Shaping a minibinder against a DUF6908 protein

The target is a DUF6908 domain-containing protein from Euryarchaeota: MFINPILSTIERGYRKTMQDVFQSIYQKMAKIGVFDVRQYAVIESPPNVPLCIDKLSDDVYALSQNPEEEGVMYADPDMEIRVDHQKKTAEPLTFQVLEEKRVVYPAPGKVDLKARNELAHFLDNWLSDLIQKGFIRNQ

The starting design is a 67-residue minibinder: MTREEREEKFRKRVERVLKRMRQIEKLLAEIEASEEPNEHERATYEFMYRMLADILEDLVEEYEAAQ

The two are predicted to dock like this:
Amino acid sequence: MFINPILSTIERGYRKTMQDVFQSIYQKMAKIGVFDVRQYAVIESPPNVPLCIDKLSDDVYALSQNPEEEGVMYADPDMEIRVDHQKKTAEPLTFQVLEEKRVVYPAPGKVDLKARNELAHFLDNWLSDLIQKGFIRNQ
Amino acid sequence: MTREEREEKFRKRVERVLKRMRQIEKLLAEIEASEEPNEHERATYEFMYRMLADILEDLVEEYEAAQ
């Protein structure tokens, strides 16, 4: 049974590409128009679930899609993202689906490196999917 | 909270997770049947499915431990 040969390879590659992933996330957020949002906005691209954008602080945004089930909306997903405009990078802080939340920084001075790497690759890909589906505020 | 209320809450959470997992299975099947599959969309739903499966395992373990 090959339990973790892929994880070992991914971890070695992560060191060479994680800065590129963080820069890619930043560029895609800019392309969508996230940084123009003052408090929040909703981007619609029917028939897709709308994209909600919340500015939580000077350098933290939340992006979410909240499908409806029997009149109730739930996160699917909701991600908080920290942005560095000087470095032009963005990184995931949290991920939520339904009632379940994962955090990259569970306590001061602590980091969950596995979550950071997995959520960064997910976020990078999710943003590409959103762009491809027409989630761009200038449109 | 009574035992019946705990069981009902647990059952509802499990049902939501399973329902979403079934919806994702259908979406993935539709993507795989497409002549031009959207790689980003497929990767998004594959990750979501894996996360929901992990959530389901955690919910069951939590409930069994509380018995």
């Amino acid at each position: 049974m090959f339990i973790n040969p892929i994880l070992s390879t991914i971890e070695r590659g992560y060191r060479k590409t994680m800065q590129d992933v963080f820069q890619s996330i930043y560029q895609k957020m800019a392309k969508i128009g996230v940084f123009d949002v003052r408090q929040y906005a909703v981007i619609e691209s029917p028939p897709n679930v709308p994209l909600c954008i919340d500015k939580l602080s000077d350098d933290v945004y939340a992006l979410s899609q909240n499908p409806e089930e029997e009149g109730v909306m739930y996160a699917d997903p909701d991600m908080e993202i920290r942005v560095d405009h000087q470095k032009k990078t963005a990184e995931p802080l949290t991920f939520q689906v339904l009632e379940e939340k994962r955090v990259v920084y569970p306590a001061p001075g602590k980091v969950d490196l596995k979550a950071r790497n997995e959520l960064a690759h997910f976020l990078d890909n999710w943003l590409s999917d959103l762009i491809q589906k027409g989630f761009i505020r200038n449109q | 909270m009574t035992r019946e209320e705990r069981e009902e809450k647990f059952r509802k959470r499990v049902e939501r997770v399973l329902k979403r997992m079934r919806q994702i299975e259908k979406l993935l099947a539709e993507i795989e049947a497409s002549e031009e599959p959207n790689e980003h969309e497929r990767a998004t739903y594959e990750f979501m499915y894996r996360m929901l499966a992990d959530i389901l395992e955690d919910l069951v373990e939590e409930y069994e431990a509380a018995q």

The target site has a nonpolar patch formed by Pro77, Phe95, Val97, Leu98, Leu119 and Phe122. Around it lie acidic residues, including Glu69, Asp76, Glu99 and Glu100, and a polar helical stretch from Asn125 to Lys133. The binder's first helix offers positive charges to the acids, while its second covers the patch and meets the polar stretch. Below, residues numbered above 67 always belong to the target. All structures and binding outcomes here are computed, not measured in a laboratory.

Q: Is the Asn38Arg variant expected to keep, gain or lose binding?

A: It is predicted to keep it. In a binder loop, Asn38 hydrogen-bonds to the target's Gln132, whereas arginine finds no lasting partner. That bond seems dispensable. The starting sequence remains the working design, on which the next round builds.

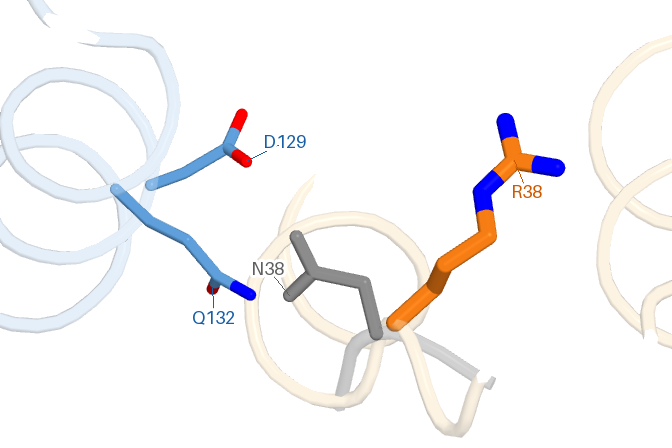
Asn38Arg, with the old side chain gray, the new one orange, and target residues Asp129 and Gln132 blue. Each close-up shows one of several predicted models, with close polar atoms joined by dashes; the discussion ignores those that don't recur across predictions.

Q: Is Glu39Ala/Leu52Arg a weaker or stronger partner for the target?

A: Much weaker, by prediction. On the second helix, Ala39 gives up only a glancing contact with Asn125. Arg52 trades leucine's packing against Val97 and Leu98 for a salt bridge to Asp76, and hydrogen bonds to Asn125 disappear elsewhere. A charge may be costly at this nonpolar spot, but the two substitutions are not tested separately.

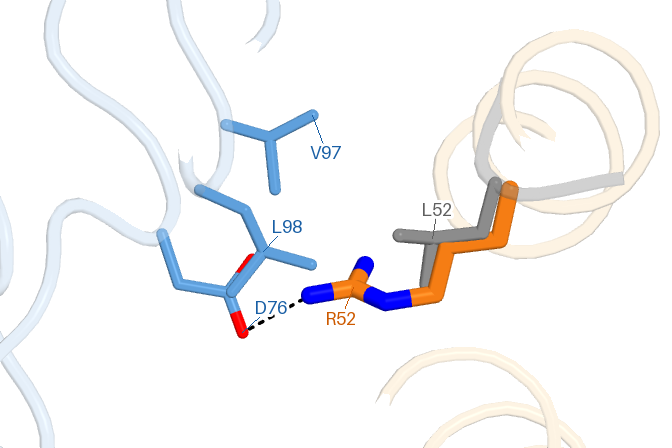
Leu52Arg beside target residues Asp76, Val97 and Leu98.

Q: What should we expect Arg13His to do to binding strength?

A: The prediction is that it weakens it. Arg13, on the first helix, forms salt bridges with Glu99 and Glu100. Histidine, shorter and mostly neutral, only packs against and hydrogen-bonds to Glu99, probably a poor exchange on so acidic a surface.

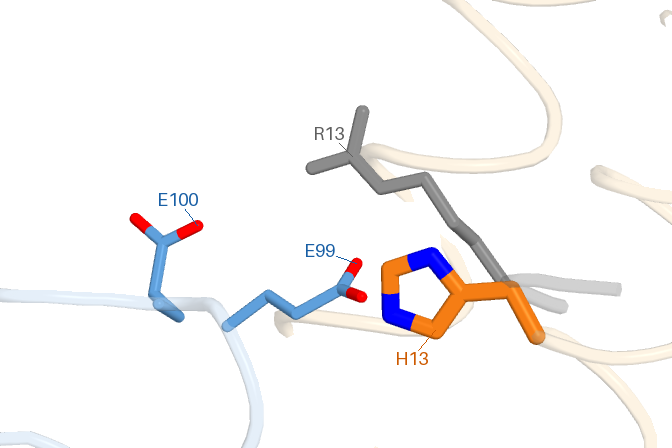
Arg13His with target residues Glu99 and Glu100.

Q: How does Glu41Phe affect recognition of the target?

A: Predicted recognition suffers. Glu41, on the second helix, forms a salt bridge with Lys133. Phenylalanine lies against Asp129, Gln132 and Lys133, but a nonpolar ring among polar side chains apparently cannot replace the charge pair.

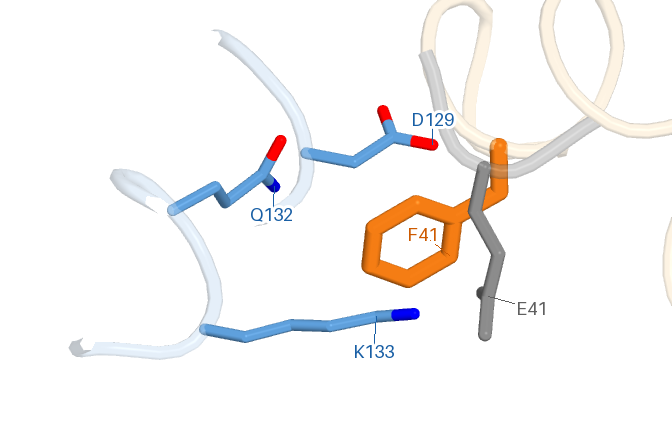
Glu41Phe with target residues Asp129, Gln132 and Lys133.

Q: Should Arg20Trp keep, gain or lose binding?

A: It is expected to lose a great deal. The first helix gives up its salt bridge from Arg20 to Asp76. Tryptophan packs against Tyr74, Asp76 and Leu98, while the binder's Met48 loses its packing with Phe95 and Val97. Bulk seems no substitute for charge here.

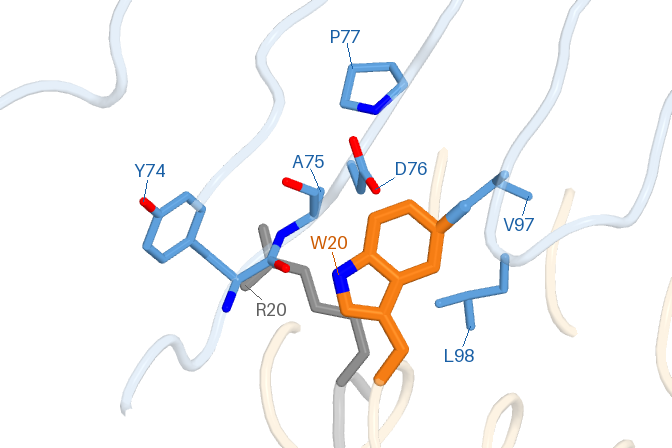
Arg20Trp among target residues including Tyr74, Asp76 and Leu98.

Q: Does Thr44Ser make a weaker or stronger partner?

A: Neither, as modelled. Serine preserves this second-helix position's hydrogen bond to Asn125 but loses threonine's packing against Phe122, suggesting that the methyl group adds little. The working design is unchanged.

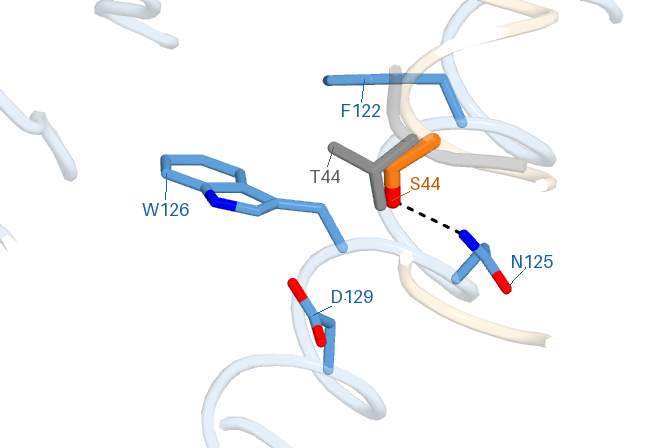
Thr44Ser with target residues Phe122, Asn125, Trp126 and Asp129.

Q: What, if anything, would Leu59Phe do to binding strength?

A: Probably nothing, according to the prediction. Leu59, far along the second helix, grazes Glu100. Phenylalanine makes fuller contact without evident benefit, so leucine stays.

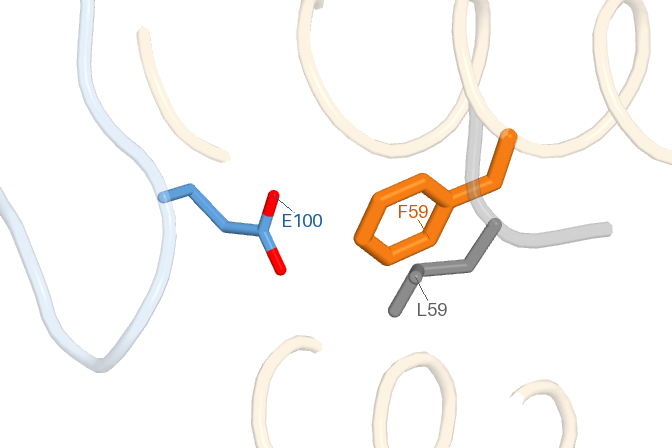
Leu59Phe beside the target's Glu100.

Q: What is the effect of Arg20Thr on recognition?

A: Modelled recognition suffers. Threonine cannot form the Asp76 salt bridge and only brushes Met73, Tyr74 and Leu98. The binder's Lys19 also loses its bridge to Glu69, and new packing between the binder's Gln23 and Tyr74 does not appear to compensate.

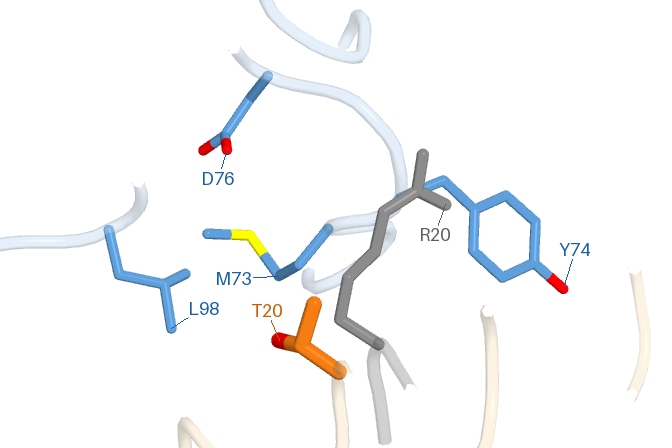
Arg20Thr with target residues Met73, Tyr74, Asp76 and Leu98.

Q: Is Val17Leu/Met51Gly likely to keep, gain or lose binding?

A: A large loss is predicted. Position 17, on the first helix, merely shifts a faint contact from Leu98 to Glu100. On the second, glycine removes Met51's packing against Phe95 and Arg102, and the binder's Met48 also lets go of Phe95. Uncovering the nonpolar patch is a plausible cause, though this round isolates neither substitution.

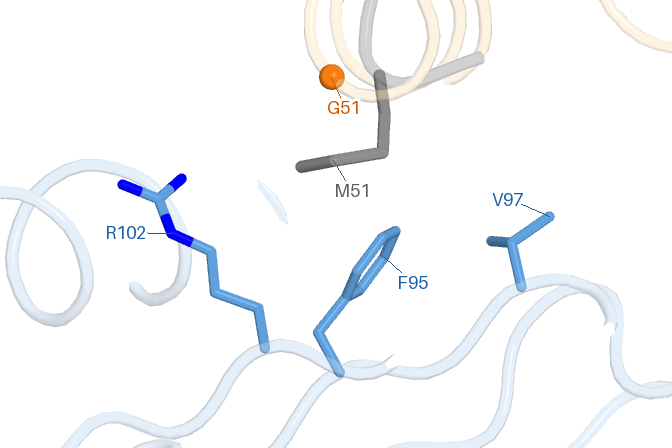
Met51Gly with target residues Phe95, Val97 and Arg102.

Q: Is Lys19Ile/Arg20Glu a weaker or stronger partner?

A: Far weaker, the calculation suggests. The salt bridges from Lys19 to Glu69 and from Arg20 to Asp76 both vanish. Ile19 finds no stable contact, and Glu20 brings a negative charge near Asp76, which may add repulsion to the lost attraction.

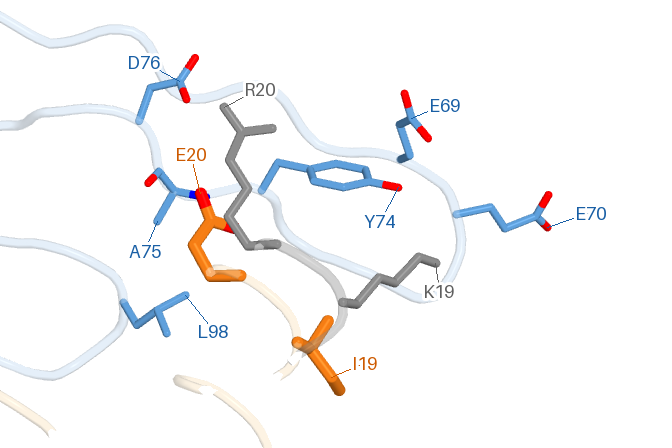
Lys19Ile/Arg20Glu near target residues including Glu69, Tyr74 and Asp76.

Q: What would you expect Thr44Gly to do to binding strength?

A: It is predicted to strengthen it, and it joins the working design. Glycine gives up threonine's packing against Phe122 and its hydrogen bond to Asn125, only skimming both residues. The contacts do not explain the gain, though removing the side chain might let the helix settle more comfortably.

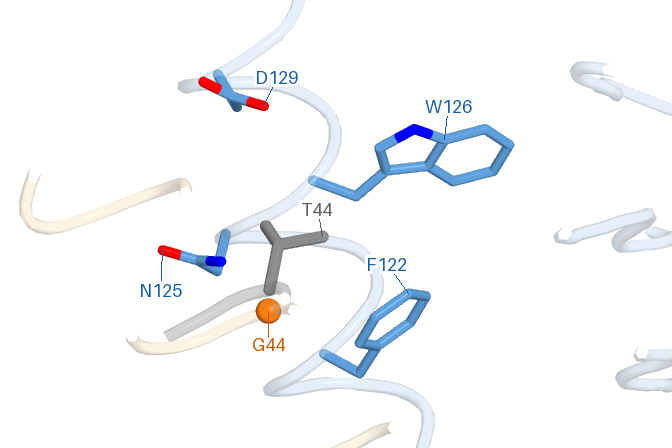
Thr44Gly with target residues Phe122, Asn125, Trp126 and Asp129.

Q: How does adding Val17Ile/Ile55Gly affect recognition?

A: Computed recognition falls below that of the new working design. Ile17 packs against Glu100, which valine only grazed, but the second helix loses its packing there from both Ile55 and Leu59. Glycine may also loosen that helix, although the effects of the two substitutions are mixed here.

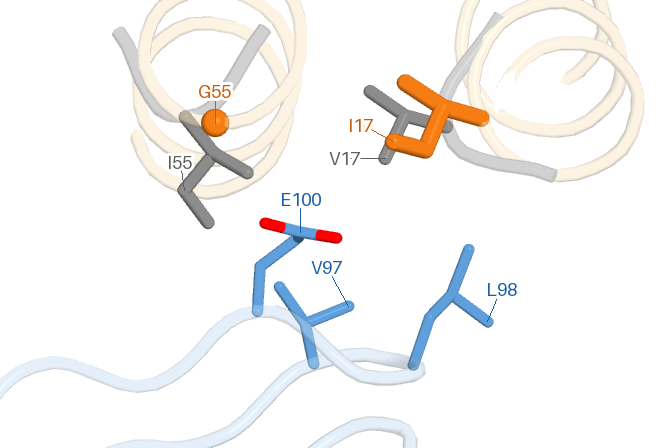
Val17Ile/Ile55Gly with target residues Val97, Leu98 and Glu100.

Q: Would Val17Ile/His40Asn keep, gain or lose binding?

A: It is expected to keep it. Ile17 again rests against Glu100. Early in the second helix, Asn40 retains histidine's backbone hydrogen bond to Asn125 and its Asp129 packing. It drops the other Asn125 bond and the Ser128 contact, and bonds to Gln132. The pair is not carried forward.

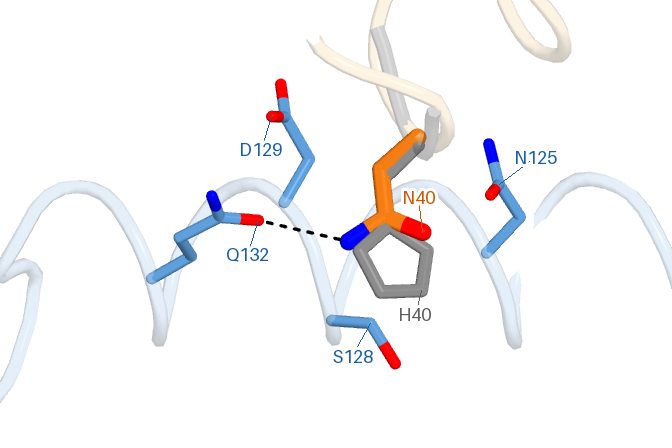
His40Asn, from the paired substitution, with target residues Asn125, Ser128, Asp129 and Gln132.

Q: Does His40Asn alone make a weaker or stronger partner?

A: Apparently neither, in the model. The same trade of a hydrogen bond from Asn125 to Gln132 occurs, so either polar side chain seems to suit this stretch. Comparison with the previous round suggests that Val17Ile adds little in this setting. His40 stays.

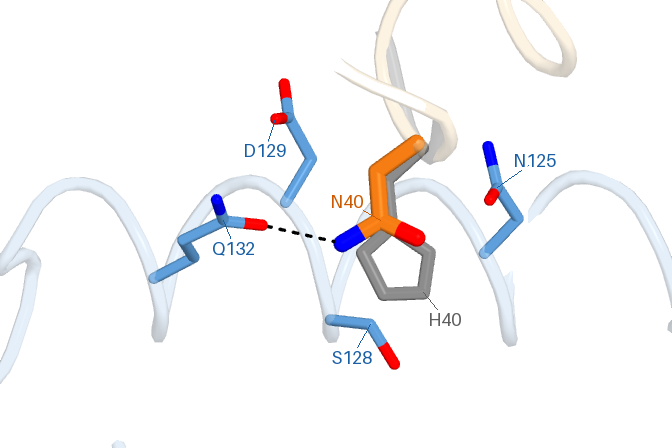
His40Asn alone, with target residues Asn125, Ser128, Asp129 and Gln132.

Q: What might Arg20Leu do to binding strength?

A: It is predicted to weaken it sharply. Leucine replaces the Asp76 salt bridge with marginal contacts to Asp76 and Val97. The binder shifts on the target, and its Met48 loses Val97. Like the other replacements for Arg20, this points to a need for a long, positive side chain.

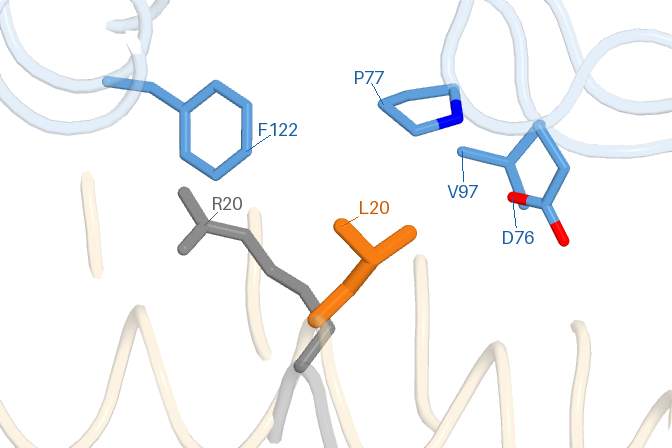
Arg20Leu, with the old binder laid onto the new pose, near target residues Asp76, Pro77, Val97 and Phe122.

Q: How well does the binder recognise the target with Met51Phe?

A: Predicted recognition improves, and the working design takes on Phe51. Methionine packs against Phe95 and Arg102, while the ring reaches Phe95, Val97, Glu100 and Lys101. A broad, rigid aromatic side chain probably covers these target strands better, consistent with the loss in the round that included Gly51.

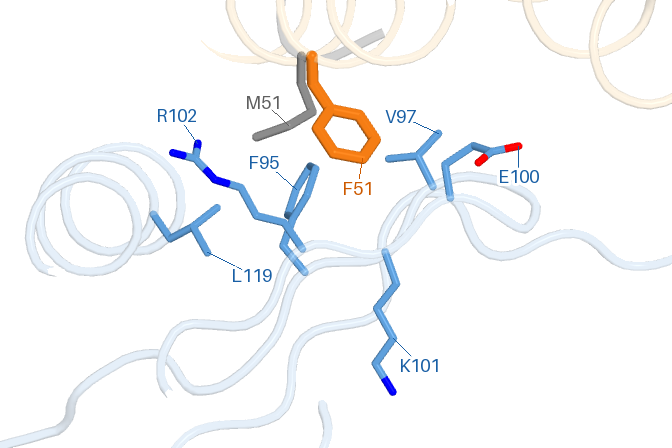
Met51Phe among target residues including Phe95, Val97, Glu100, Lys101 and Arg102.

Q: Is Val17Ile/Met48Lys expected to keep, gain or lose binding?

A: A gain is predicted, and both substitutions are kept. Position 17 packs against Glu100 before and after. On the second helix, Met48 lies against Val97 and Phe122. Lysine keeps Phe122, exchanges Val97 for Asp76 and Pro77, and forms a salt bridge with Asp76. Its carbon chain and charged tip may suit the border between nonpolar and acidic surface, but it is not tested alone, so the gain belongs to the pair.

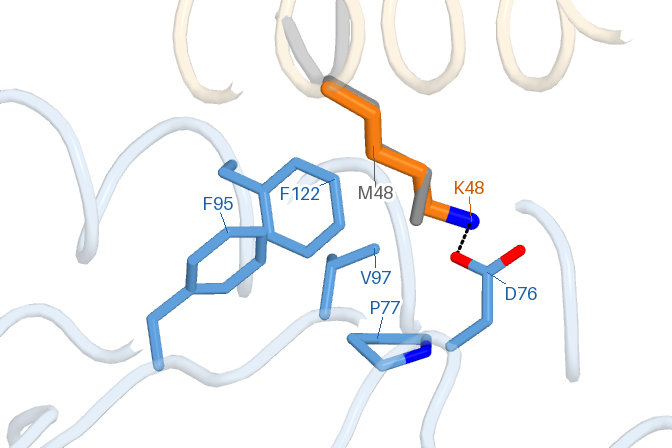
Met48Lys with target residues Asp76, Pro77, Phe95, Val97 and Phe122.

The best design overall carries Val17Ile/Thr44Gly/Met48Lys/Met51Phe. It is predicted to be a far better binder than the starting design, and its interface is modelled with confidence.

Its sequence is: MTREEREEKFRKRVERILKRMRQIEKLLAEIEASEEPNEHERAGYEFKYRFLADILEDLVEEYEAAQ

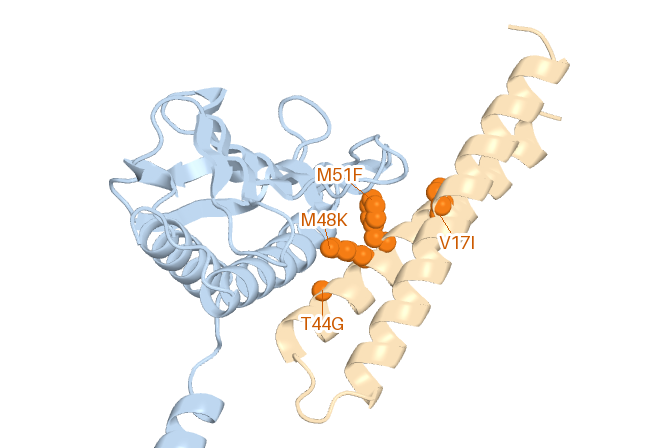
The final complex, with the target pale blue, the binder pale orange and the side chains that differ from the start as orange spheres.

So what does this target want? The predictions favor long, positive side chains facing its acids. Arg20, paired with the target's Asp76, is the clearest case, and Arg13, paired with Glu100, is preferred over histidine. The binder's Arg16, Lys19 and Lys48 also form salt bridges, though their separate contributions are untested. Opposite the target's Lys133 the charges reverse, and Glu41 is favored over phenylalanine.

Over the nonpolar patch and its edge, the predictions favor an aromatic ring at binder position 51, alongside hydrophobic Phe47, Leu52 and Ile55. Position 44 does best with glycine among the residues tried, and position 40 accepts either histidine or asparagine. Positions 38 and 59 tolerate the substitutions made there.

The predictions argue against removing or reversing the charge at position 20, or trading salt bridges for bulk. Less directly, since the evidence comes from paired substitutions, they also discourage arginine at position 52 and glycine at 51 or 55, where nonpolar side chains appear to hold the second helix against the target.